The binder covered a largely hydrophobic surface on a prolyl oligopeptidase family serine peptidase from Chloroflexota, where an exposed β-strand edge ran between helices. The 63-residue minibinder laid its first strand along that edge and rested its helix alongside.

Target sequence: MIEAVTWVRGQQDVAHLGVLGYSLGGITSILGAAQEERIEAVIAEGGFYDLVADITDEGGDPSWQQSLTYRLILFFFQRETGIDAHEVSPISVIGRISPRPLLLIYGEREAAETRPQEQLARAGEPKELWIVPDCWHGGYLDVAPEEWEERVVVFFDGAFQ

Starting binder sequence: MYKVESAEELFEVMRRMLREGGPVLIEKGEDPDGEPAVYLTNPFRRDPDGEPERVWILAELIQ

Computed backbone of the complex, before any changes:
């Protein structure tokens, strides 16, 4: 994250910088913004409550594909961030984003597993949660494309004042 | 750098970038001509030239 932000800043006159991420990218956006002050606003979609716990709790006995996916996720995460995911969870650092604005986006049909209200409770103000009705994980833009665009644009426009 | 020229293309690019698992950095700034511009960058993906994948969006297409 820090290297990419440095690269962006070196390319041209950048007035404002935000981040938007989905699923693992949402988790990475929270973790990255907690360490990178130059990110002014954060939208996280469908992030898990705790990356390691969520991966390991899904079946009790992971398949070889799940094990490989788990190892790649943790390897890639540590490679790109320098942070061991076992030592840090999104919920432990989400409060560090404040006073920068945060928008959490989740689908109604995934909310029991992702616990978006608990994540929101750990965040500092300003913060907002949007639960997309009748929506599964990853369906936000497909289910509500016009509202998604409006909320995302309004959020960043307000943050970049 | 890839330039987005329509609203429909913008939605497809956003959907692709978000689903491919990386965060998207959103930059508000200016294009080389000094006009307002928005750029989308995936900090963890590289284009064929080895640079971070980046998409240019003209401000009028966002409205």
């Amino acid at each position: 994250m820090i290297e990419a932000v440095t690269w962006v800043r070196g390319q041209q006159d950048v007035a404002h910088l935000g981040v938007l991420g989905y699923s693992l990218g949402g988790i990475t956006s929270i973790l990255g913004a907690a360490q990178e002050e130059r990110i002014e606003a954060v939208i996280a979609e469908g992030g898990f409550y705790d990356l390691v716990a969520d991966i390991t709790d899904e079946g009790g006995d992971p398949s070889w594909q799940q094990s490989l996916t788990y190892r790649l996720i943790l390897f890639f995460f540590q490679r790109e961030t320098g942070i061991d995911a076992h030592e840090v969870s999104p919920i432990s650092v989400i409060g560090r984003i404040s006073p920068r604005p945060l928008l959490l986006i989740y689908g109604e049909r995934e909310a029991a597993e992702t616990r978006p209200q608990e994540q929101l409770a750990r965040a500092g103000e300003p913060k907002e949660l949007w639960i997309v009705p009748d929506c599964w994980h990853g369906g936000y833009l497909d289910v509500a494309p016009e509202e998604w665009e409006e909320r995302v644009v309004v959020f960043f426009d307000g943050a970049f004042q | 750098m890839y330039k987005v020229e329509s609203a429909e293309e913008l939605f497809e690019v956003m959907r692709r970038m978000l689903r491919e698992g990386g965060p998207v950095l959103i930059e508000k700034g200016e294009d080389p001509d000094g006009e307002p511009a928005v750029y989308l960058t995936n900090p963890f993906r590289r284009d064929p030239d080895g640079e971070p994948e980046r998409v240019w969006i003209l401000a009028e297409l966002i409205q």

Every structure and outcome here was computed, not measured in an assay. Each trial made replacements in the binder and compared the result with the parent sequence, the best design up to that point.

## Trial 1: Gly29Glu

Binder Gly29, in the loop after the first strand, only grazed target Asp13 and Ala15. Predicted binding by the Gly29Glu variant resembled that of the parent sequence, which was kept. The glutamate merely brushed target residues Gln12 to Ala15, apparently finding no partner for its charge.

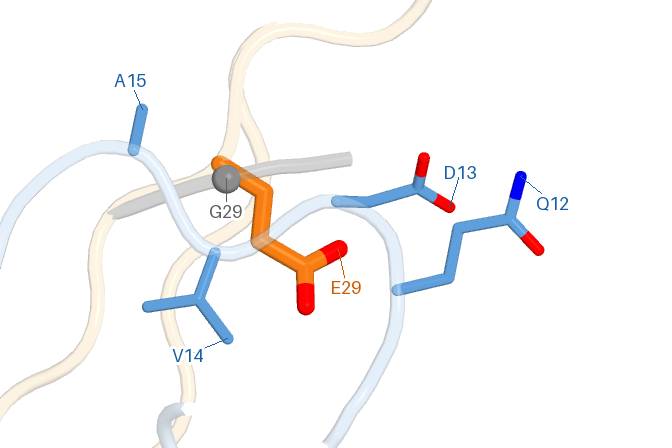
Gly29Glu near target Gln12, Asp13, Val14 and Ala15, with the old side chain gray, the new one orange and target residues blue. Dashes in these pictures mark polar contacts in a single prediction; the discussion ignores those that don't recur across predictions.

## Trial 2: Glu30Tyr

Next along the loop, Glu30 made faint contact with target Asp13. Introduced into the binder, Glu30Tyr greatly improved the predicted affinity and was carried forward. The tyrosine itself only skimmed the target, but binder Phe11 gained contact with target Val153, and binder Met14 with target Leu20. Removing a negative charge near Asp13 may have helped, although the local contacts did not explain so large a gain.

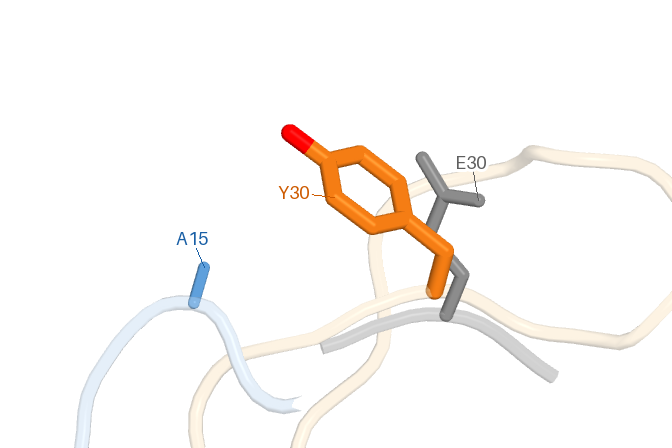
Glu30Tyr beside target Ala15.

## Trial 3: Ile26Gln

Ile26, in the first strand, hydrogen-bonded through its backbone to target Gly18 and packed against target Leu20 and Phe156. The Ile26Gln mutant was expected to bind far less avidly than the parent sequence. No reliable binding pose emerged. Glutamine probably placed a polar amide among hydrocarbon side chains that could not satisfy its hydrogen bonds.

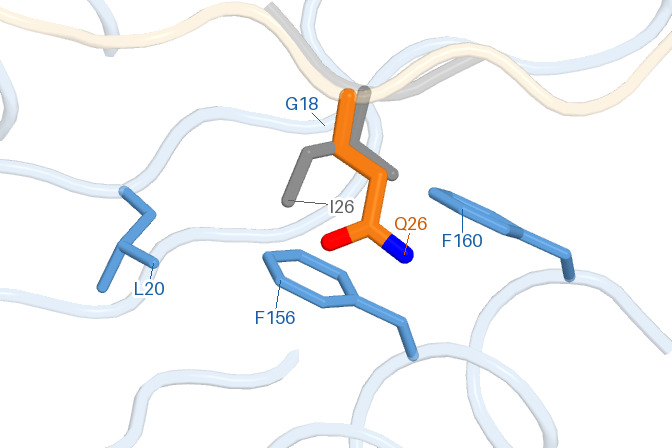
Ile26Gln with target Gly18, Leu20, Phe156 and Phe160.

## Trial 4: Glu27Ala, Lys28Phe, Tyr39Ile

Glu27 lay against target Val8 and Val14, and both it and second-strand Tyr39 hydrogen-bonded to target Gln12. Lys28 paired with the backbone of target Ala15 and His16 and leaned on Phe160. The predicted outcome of the three replacements was a large loss of binding.

Phe28 kept the lysine's contacts, but Ile39 lost its hydrogen bond and Ala27 bonded to Gln12 through the backbone. Poorer polar contacts may have mattered, though no single replacement could be blamed.

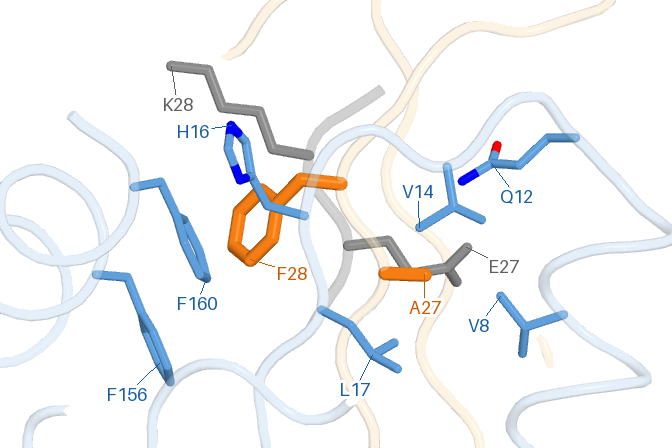
Lys28Phe and Glu27Ala with target Val8, Gln12, Val14, His16 and Phe160.

## Trial 5: Pro23Gln, Leu25Ser, Lys28Ser

Loop residue Pro23 rested on target Met1 and Thr28, Leu25 on target Ala4, Leu17 and Val19, and Lys28 on target His16 and Phe160. Benchmarked against the parent sequence, this variant ranked far lower for predicted binding. Its placement on the target was uncertain. Together, the replacements probably stripped too much nonpolar surface from the pairing strand and its approach.

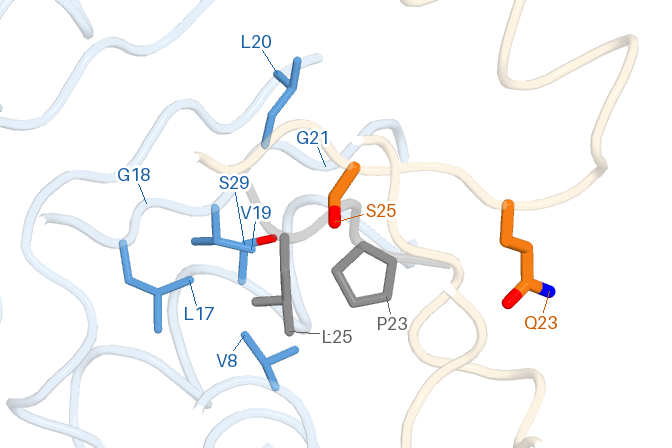
Pro23Gln and Leu25Ser, laid onto the parent sequence's pose, near target Val8, Leu17, Val19 and Leu20.

## Trial 6: Met14Ile

From the binder's helix, Met14 reached target Leu20 and Trp148. Computed binding by the Met14Ile variant trailed that of the parent sequence by a wide margin. Isoleucine retained Trp148 but lost Leu20. Hydrophobicity alone was evidently insufficient: a shorter, β-branched side chain seemed unable to span the space that flexible methionine filled.

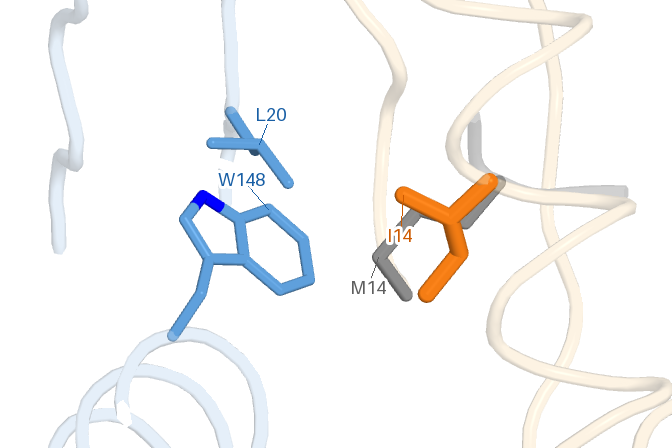
Met14Ile with target Leu20 and Trp148.

## Trial 7: Ile26Val, Lys28Arg, Phe44Asn

Ile26 packed on target Leu20 and Phe156, Lys28 lay against target His16 and Phe160, and loop residue Phe44 had no stable contact. Introduced together, the replacements improved the predicted affinity, and all three entered the parent sequence.

Val26 gave up Leu20 but kept Phe156 and the backbone pairing, while Arg28 formed a salt bridge with target Asp157. Asn44 stayed clear of the target. The bridge plausibly contributed, but was not tested alone.

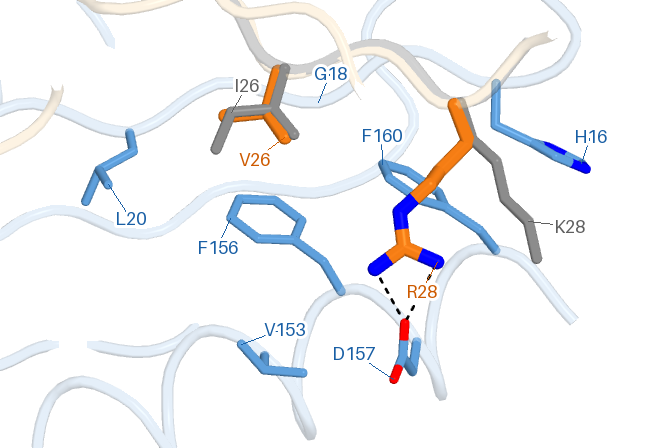
Lys28Arg and Ile26Val with target Gly18, Leu20, Phe156, Asp157 and Phe160.

## Trial 8: Val13Ala, Tyr30Arg, Leu58Pro

Neither Val13 in the helix nor Leu58 in the third strand touched the target consistently, while Tyr30 now shared a backbone hydrogen bond with target Asp13. The mutant was expected to bind about as well as the parent sequence, which stayed in place. Arg30 only grazed target Gln12 and Asp13, and the other two made no lasting contact. An aromatic ring at position 30 thus seemed dispensable, consistent with the earlier gain coming from removal of the glutamate.

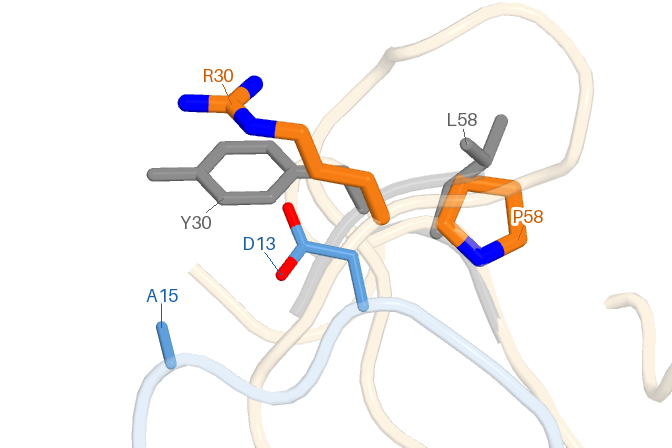
Tyr30Arg and Leu58Pro, with target Asp13 and Ala15.

## Trial 9: Leu18Gln, Leu25Asn, Glu51Asp

Helix residue Leu18 nestled against target Leu20, Gly21, Tyr22 and Trp148. Leu25 covered target Ala4, Leu17 and Val19, and loop residue Glu51 hydrogen-bonded to target Trp7. The outcome was a large predicted loss of binding. No dependable complex was obtained, probably because two leucines in hydrophobic surroundings became amides, though their effects could not be separated from that of Glu51Asp.

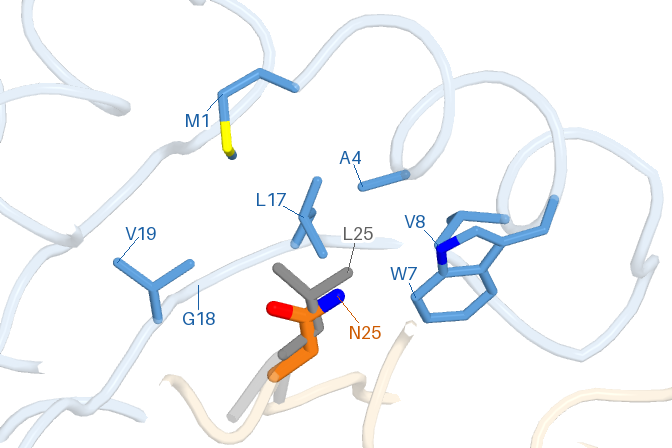
Leu25Asn with target Ala4, Val8, Leu17 and Val19.

## Trial 10: Phe11Met, Arg28Gln, Glu51Val

In the helix, Phe11 packed on target Trp148, Glu149 and Val153. Arg28 bridged to target Asp157, and Glu51 bonded to target Trp7. Against the parent sequence, the variant ranked much lower for computed binding. Met11 traded Val153 for target Leu141, Gln28 lost the salt bridge, and Val51 touched Trp7 without a hydrogen bond. Any of these changes could have contributed.

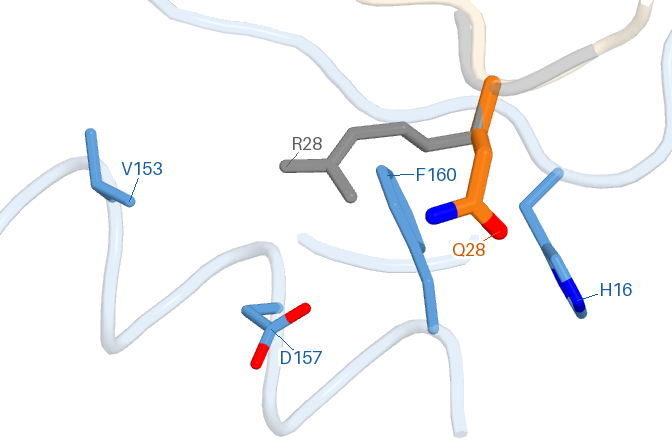
Arg28Gln with target His16, Val153, Asp157 and Phe160.

## Trial 11: Met1His, Met14Leu, Val26Asp

Binder Met1 had no persistent contact, Met14 touched target Leu20 and Trp148, and Val26 paired with target Gly18 and packed on Phe156. Predicted binding by this variant fell far behind that of the parent sequence. It could not be placed on the target with confidence. Burying aspartate beside Phe156 was a likely cause, echoing Ile26Gln, although losing Met14 may also have hurt.

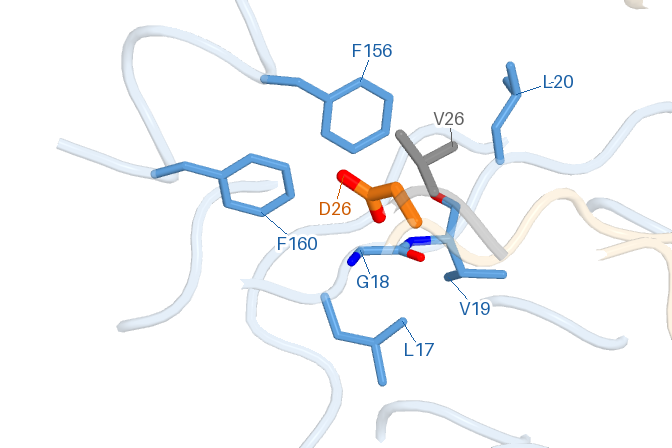
Val26Asp, laid onto the parent sequence's pose, with target Gly18, Leu20, Phe156 and Phe160.

## Trial 12: Leu18Phe, Leu25Ile, Pro43Trp

Leu18 sat against target Leu20, Gly21, Tyr22 and Trp148, Leu25 against target Ala4, Leu17 and Val19, and loop residue Pro43 against Ala4. Introduced into the binder, these replacements severely compromised the predicted affinity.

Phe18 lost Gly21 and Tyr22, Ile25 shifted from Val19 toward target Val5 and Val8, and Trp43 spread over target Glu3, Ala4 and Trp7. Binder Phe11 also lost its packing, suggesting that the altered shapes had unseated the helix.

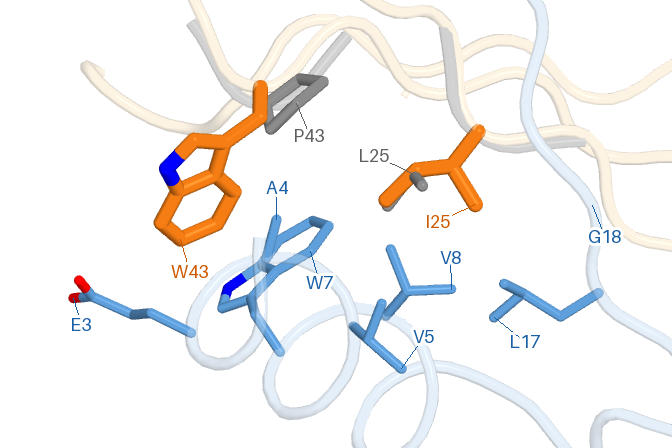
Leu25Ile and Pro43Trp with target Glu3, Ala4, Val5, Trp7, Val8 and Leu17.

## Trial 13: Phe11Ser, Met14Phe, Arg15Leu

Along one face of the helix, Phe11 touched target Trp148, Glu149 and Val153, Met14 touched target Leu20 and Trp148, and Arg15 lay on target Leu141 while forming a salt bridge with Asp142. The mutant was expected to bind much less avidly than the parent sequence. It adopted no convincing pose. Removing a ring, stiffening a flexible side chain and deleting a charge probably spoiled this face's fit.

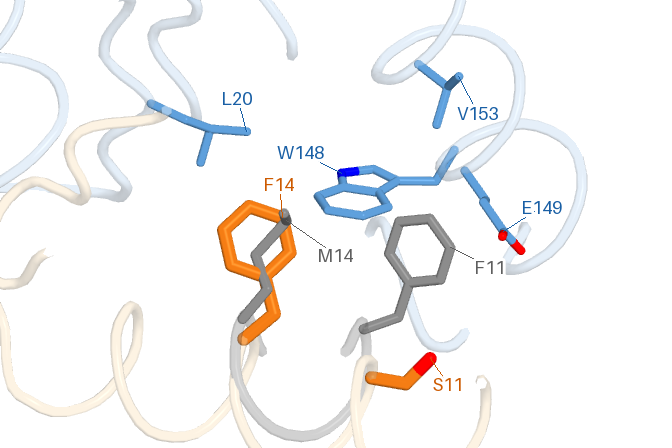
Met14Phe and Phe11Ser with target Leu20, Trp148, Glu149 and Val153.

## Trial 14: Leu10Phe, Glu51Gln, Leu58Pro

Leu10 in the helix and Leu58 lacked regular target contacts, whereas Glu51 packed on target Trp7 and hydrogen-bonded to it. The computed outcome was a gain in binding, and all three replacements were carried forward. Gln51 preserved the hydrogen bond without a charge, while Phe10 and Pro58 remained off the interface. The contacts offered no clear explanation for the gain.

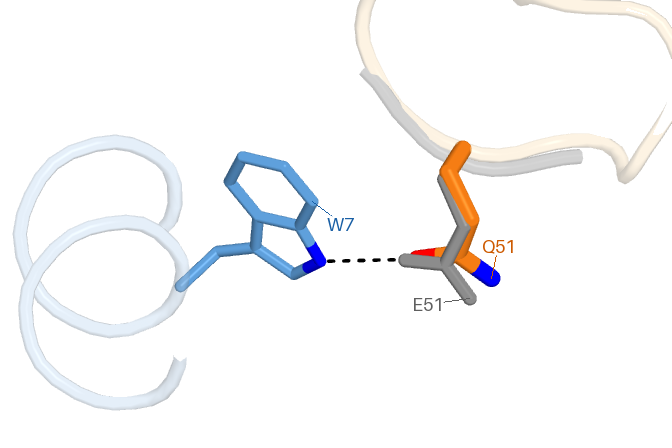
Glu51Gln beside target Trp7.

## Trial 15: Leu18Arg

Leu18 still occupied the patch formed by target Leu20, Gly21, Tyr22 and Trp148. Benchmarked against the parent sequence, the Leu18Arg variant ranked lower for predicted binding. Arginine reached target Leu141 and formed a salt bridge with target Glu45, but binder Met14 lost target Leu20 and binder Arg19 lost its bridge to target Asp142. The new ion pair apparently did not repay the disturbance to its neighbors.

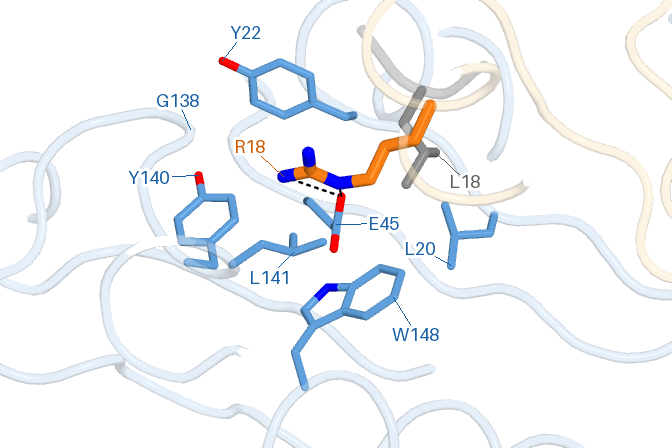
Leu18Arg with target Leu20, Tyr22, Glu45, Leu141 and Trp148.

## Trial 16: Val24Phe

Val24, in the first strand, hydrogen-bonded to target Leu20 backbone to backbone. Modelled binding by the Val24Phe variant trailed that of the parent sequence. The ring added packing on Leu20, but binder Met14 lost that same residue, and a backbone bond between binder Gly21 and target Gly25 disappeared. The extra bulk seemed to displace useful contacts.

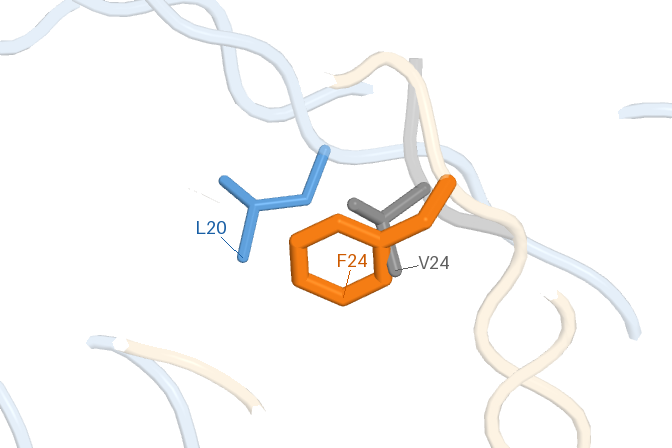
Val24Phe beside target Leu20.

## Trial 17: Phe11Ile, Arg15Ile, Arg54Met

Phe11 packed on target Glu149 and Val153, Arg15 engaged target Leu141 and Asp142, and third-strand Arg54 lay on target Trp7 and Gln11. Together, the replacements sharply reduced the predicted affinity. Ile11 no longer reached Val153, Ile15 kept Leu141 without the salt bridge, and Met54 touched target Trp7 and Gln12. Lost reach and charge pairing along the helix were plausible causes.

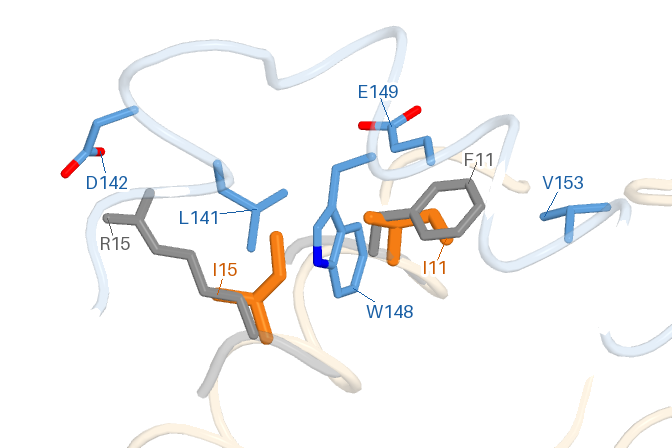
Phe11Ile and Arg15Ile with target Leu141, Asp142, Glu149 and Val153.

## Trial 18: Glu27Gly, Arg28His, Pro43Val

Glu27 rested on target Val8 and Val14, and Pro43 on target Ala4. Arg28 paired with target Ala15 and His16 and touched Phe160, its salt bridge no longer evident. The mutant was expected to bind more avidly than the parent sequence, and replaced it.

His28 kept the backbone pairing and packed against target Phe156, Asp157 and Phe160. Gly27 made only faint contacts, and Val43 retained Ala4. Broader packing by histidine may have helped, but its share was not isolated.

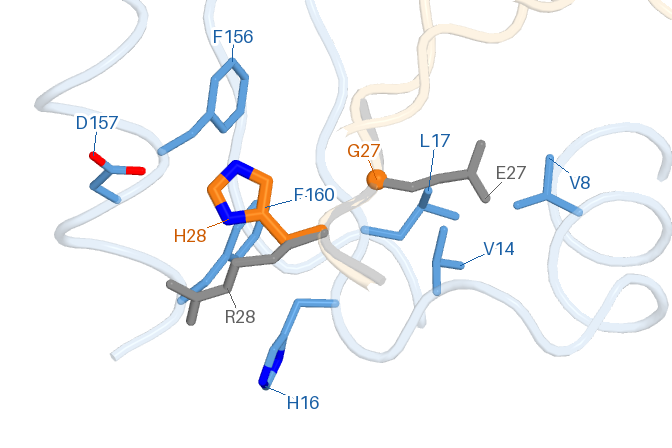
Arg28His and Glu27Gly with target Val8, Val14, His16, Phe156, Asp157 and Phe160.

## The resulting design

The best design came from trial 18. Relative to the start, it carried Leu10Phe, Ile26Val, Glu27Gly, Lys28His, Glu30Tyr, Pro43Val, Phe44Asn, Glu51Gln and Leu58Pro. It was predicted to bind far better, with a confidently modelled interface.

Final binder sequence: MYKVESAEEFFEVMRRMLREGGPVLVGHGYDPDGEPAVYLTNVNRRDPDGQPERVWIPAELIQ

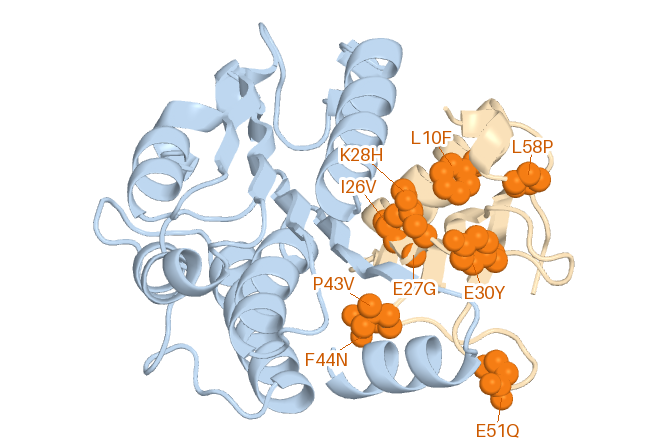
The final complex, with the target pale blue, the binder pale orange and side chains that differ from the start as orange spheres.

The predictions favored a binder strand whose positions 24, 26 and 28 paired with the target backbone from Ala15 to Leu20. They favored compact valine at 24, leucine at 25 over target Leu17 and Val19, and valine or isoleucine at 26 against target Phe156. Position 28 accepted lysine, arginine or histidine beside target Phe160, and position 30 did better with tyrosine than glutamate.

On the helix, the predictions favored Phe11 against target Val153, flexible Met14 and nonpolar Leu18 over target Leu20 and Trp148, and Arg15 and Arg19 opposite target Asp142. Every improved design also kept a hydrogen bond from position 51 to target Trp7.

They disfavored polar residues at 25 and 26, β-branching at 14, charge at 18 and bulk at 24, though the evidence for positions 11, 15, 25, 28 and 51 came only from combined replacements. An added contact brought no predicted benefit when it came at the expense of the packing around target Leu20.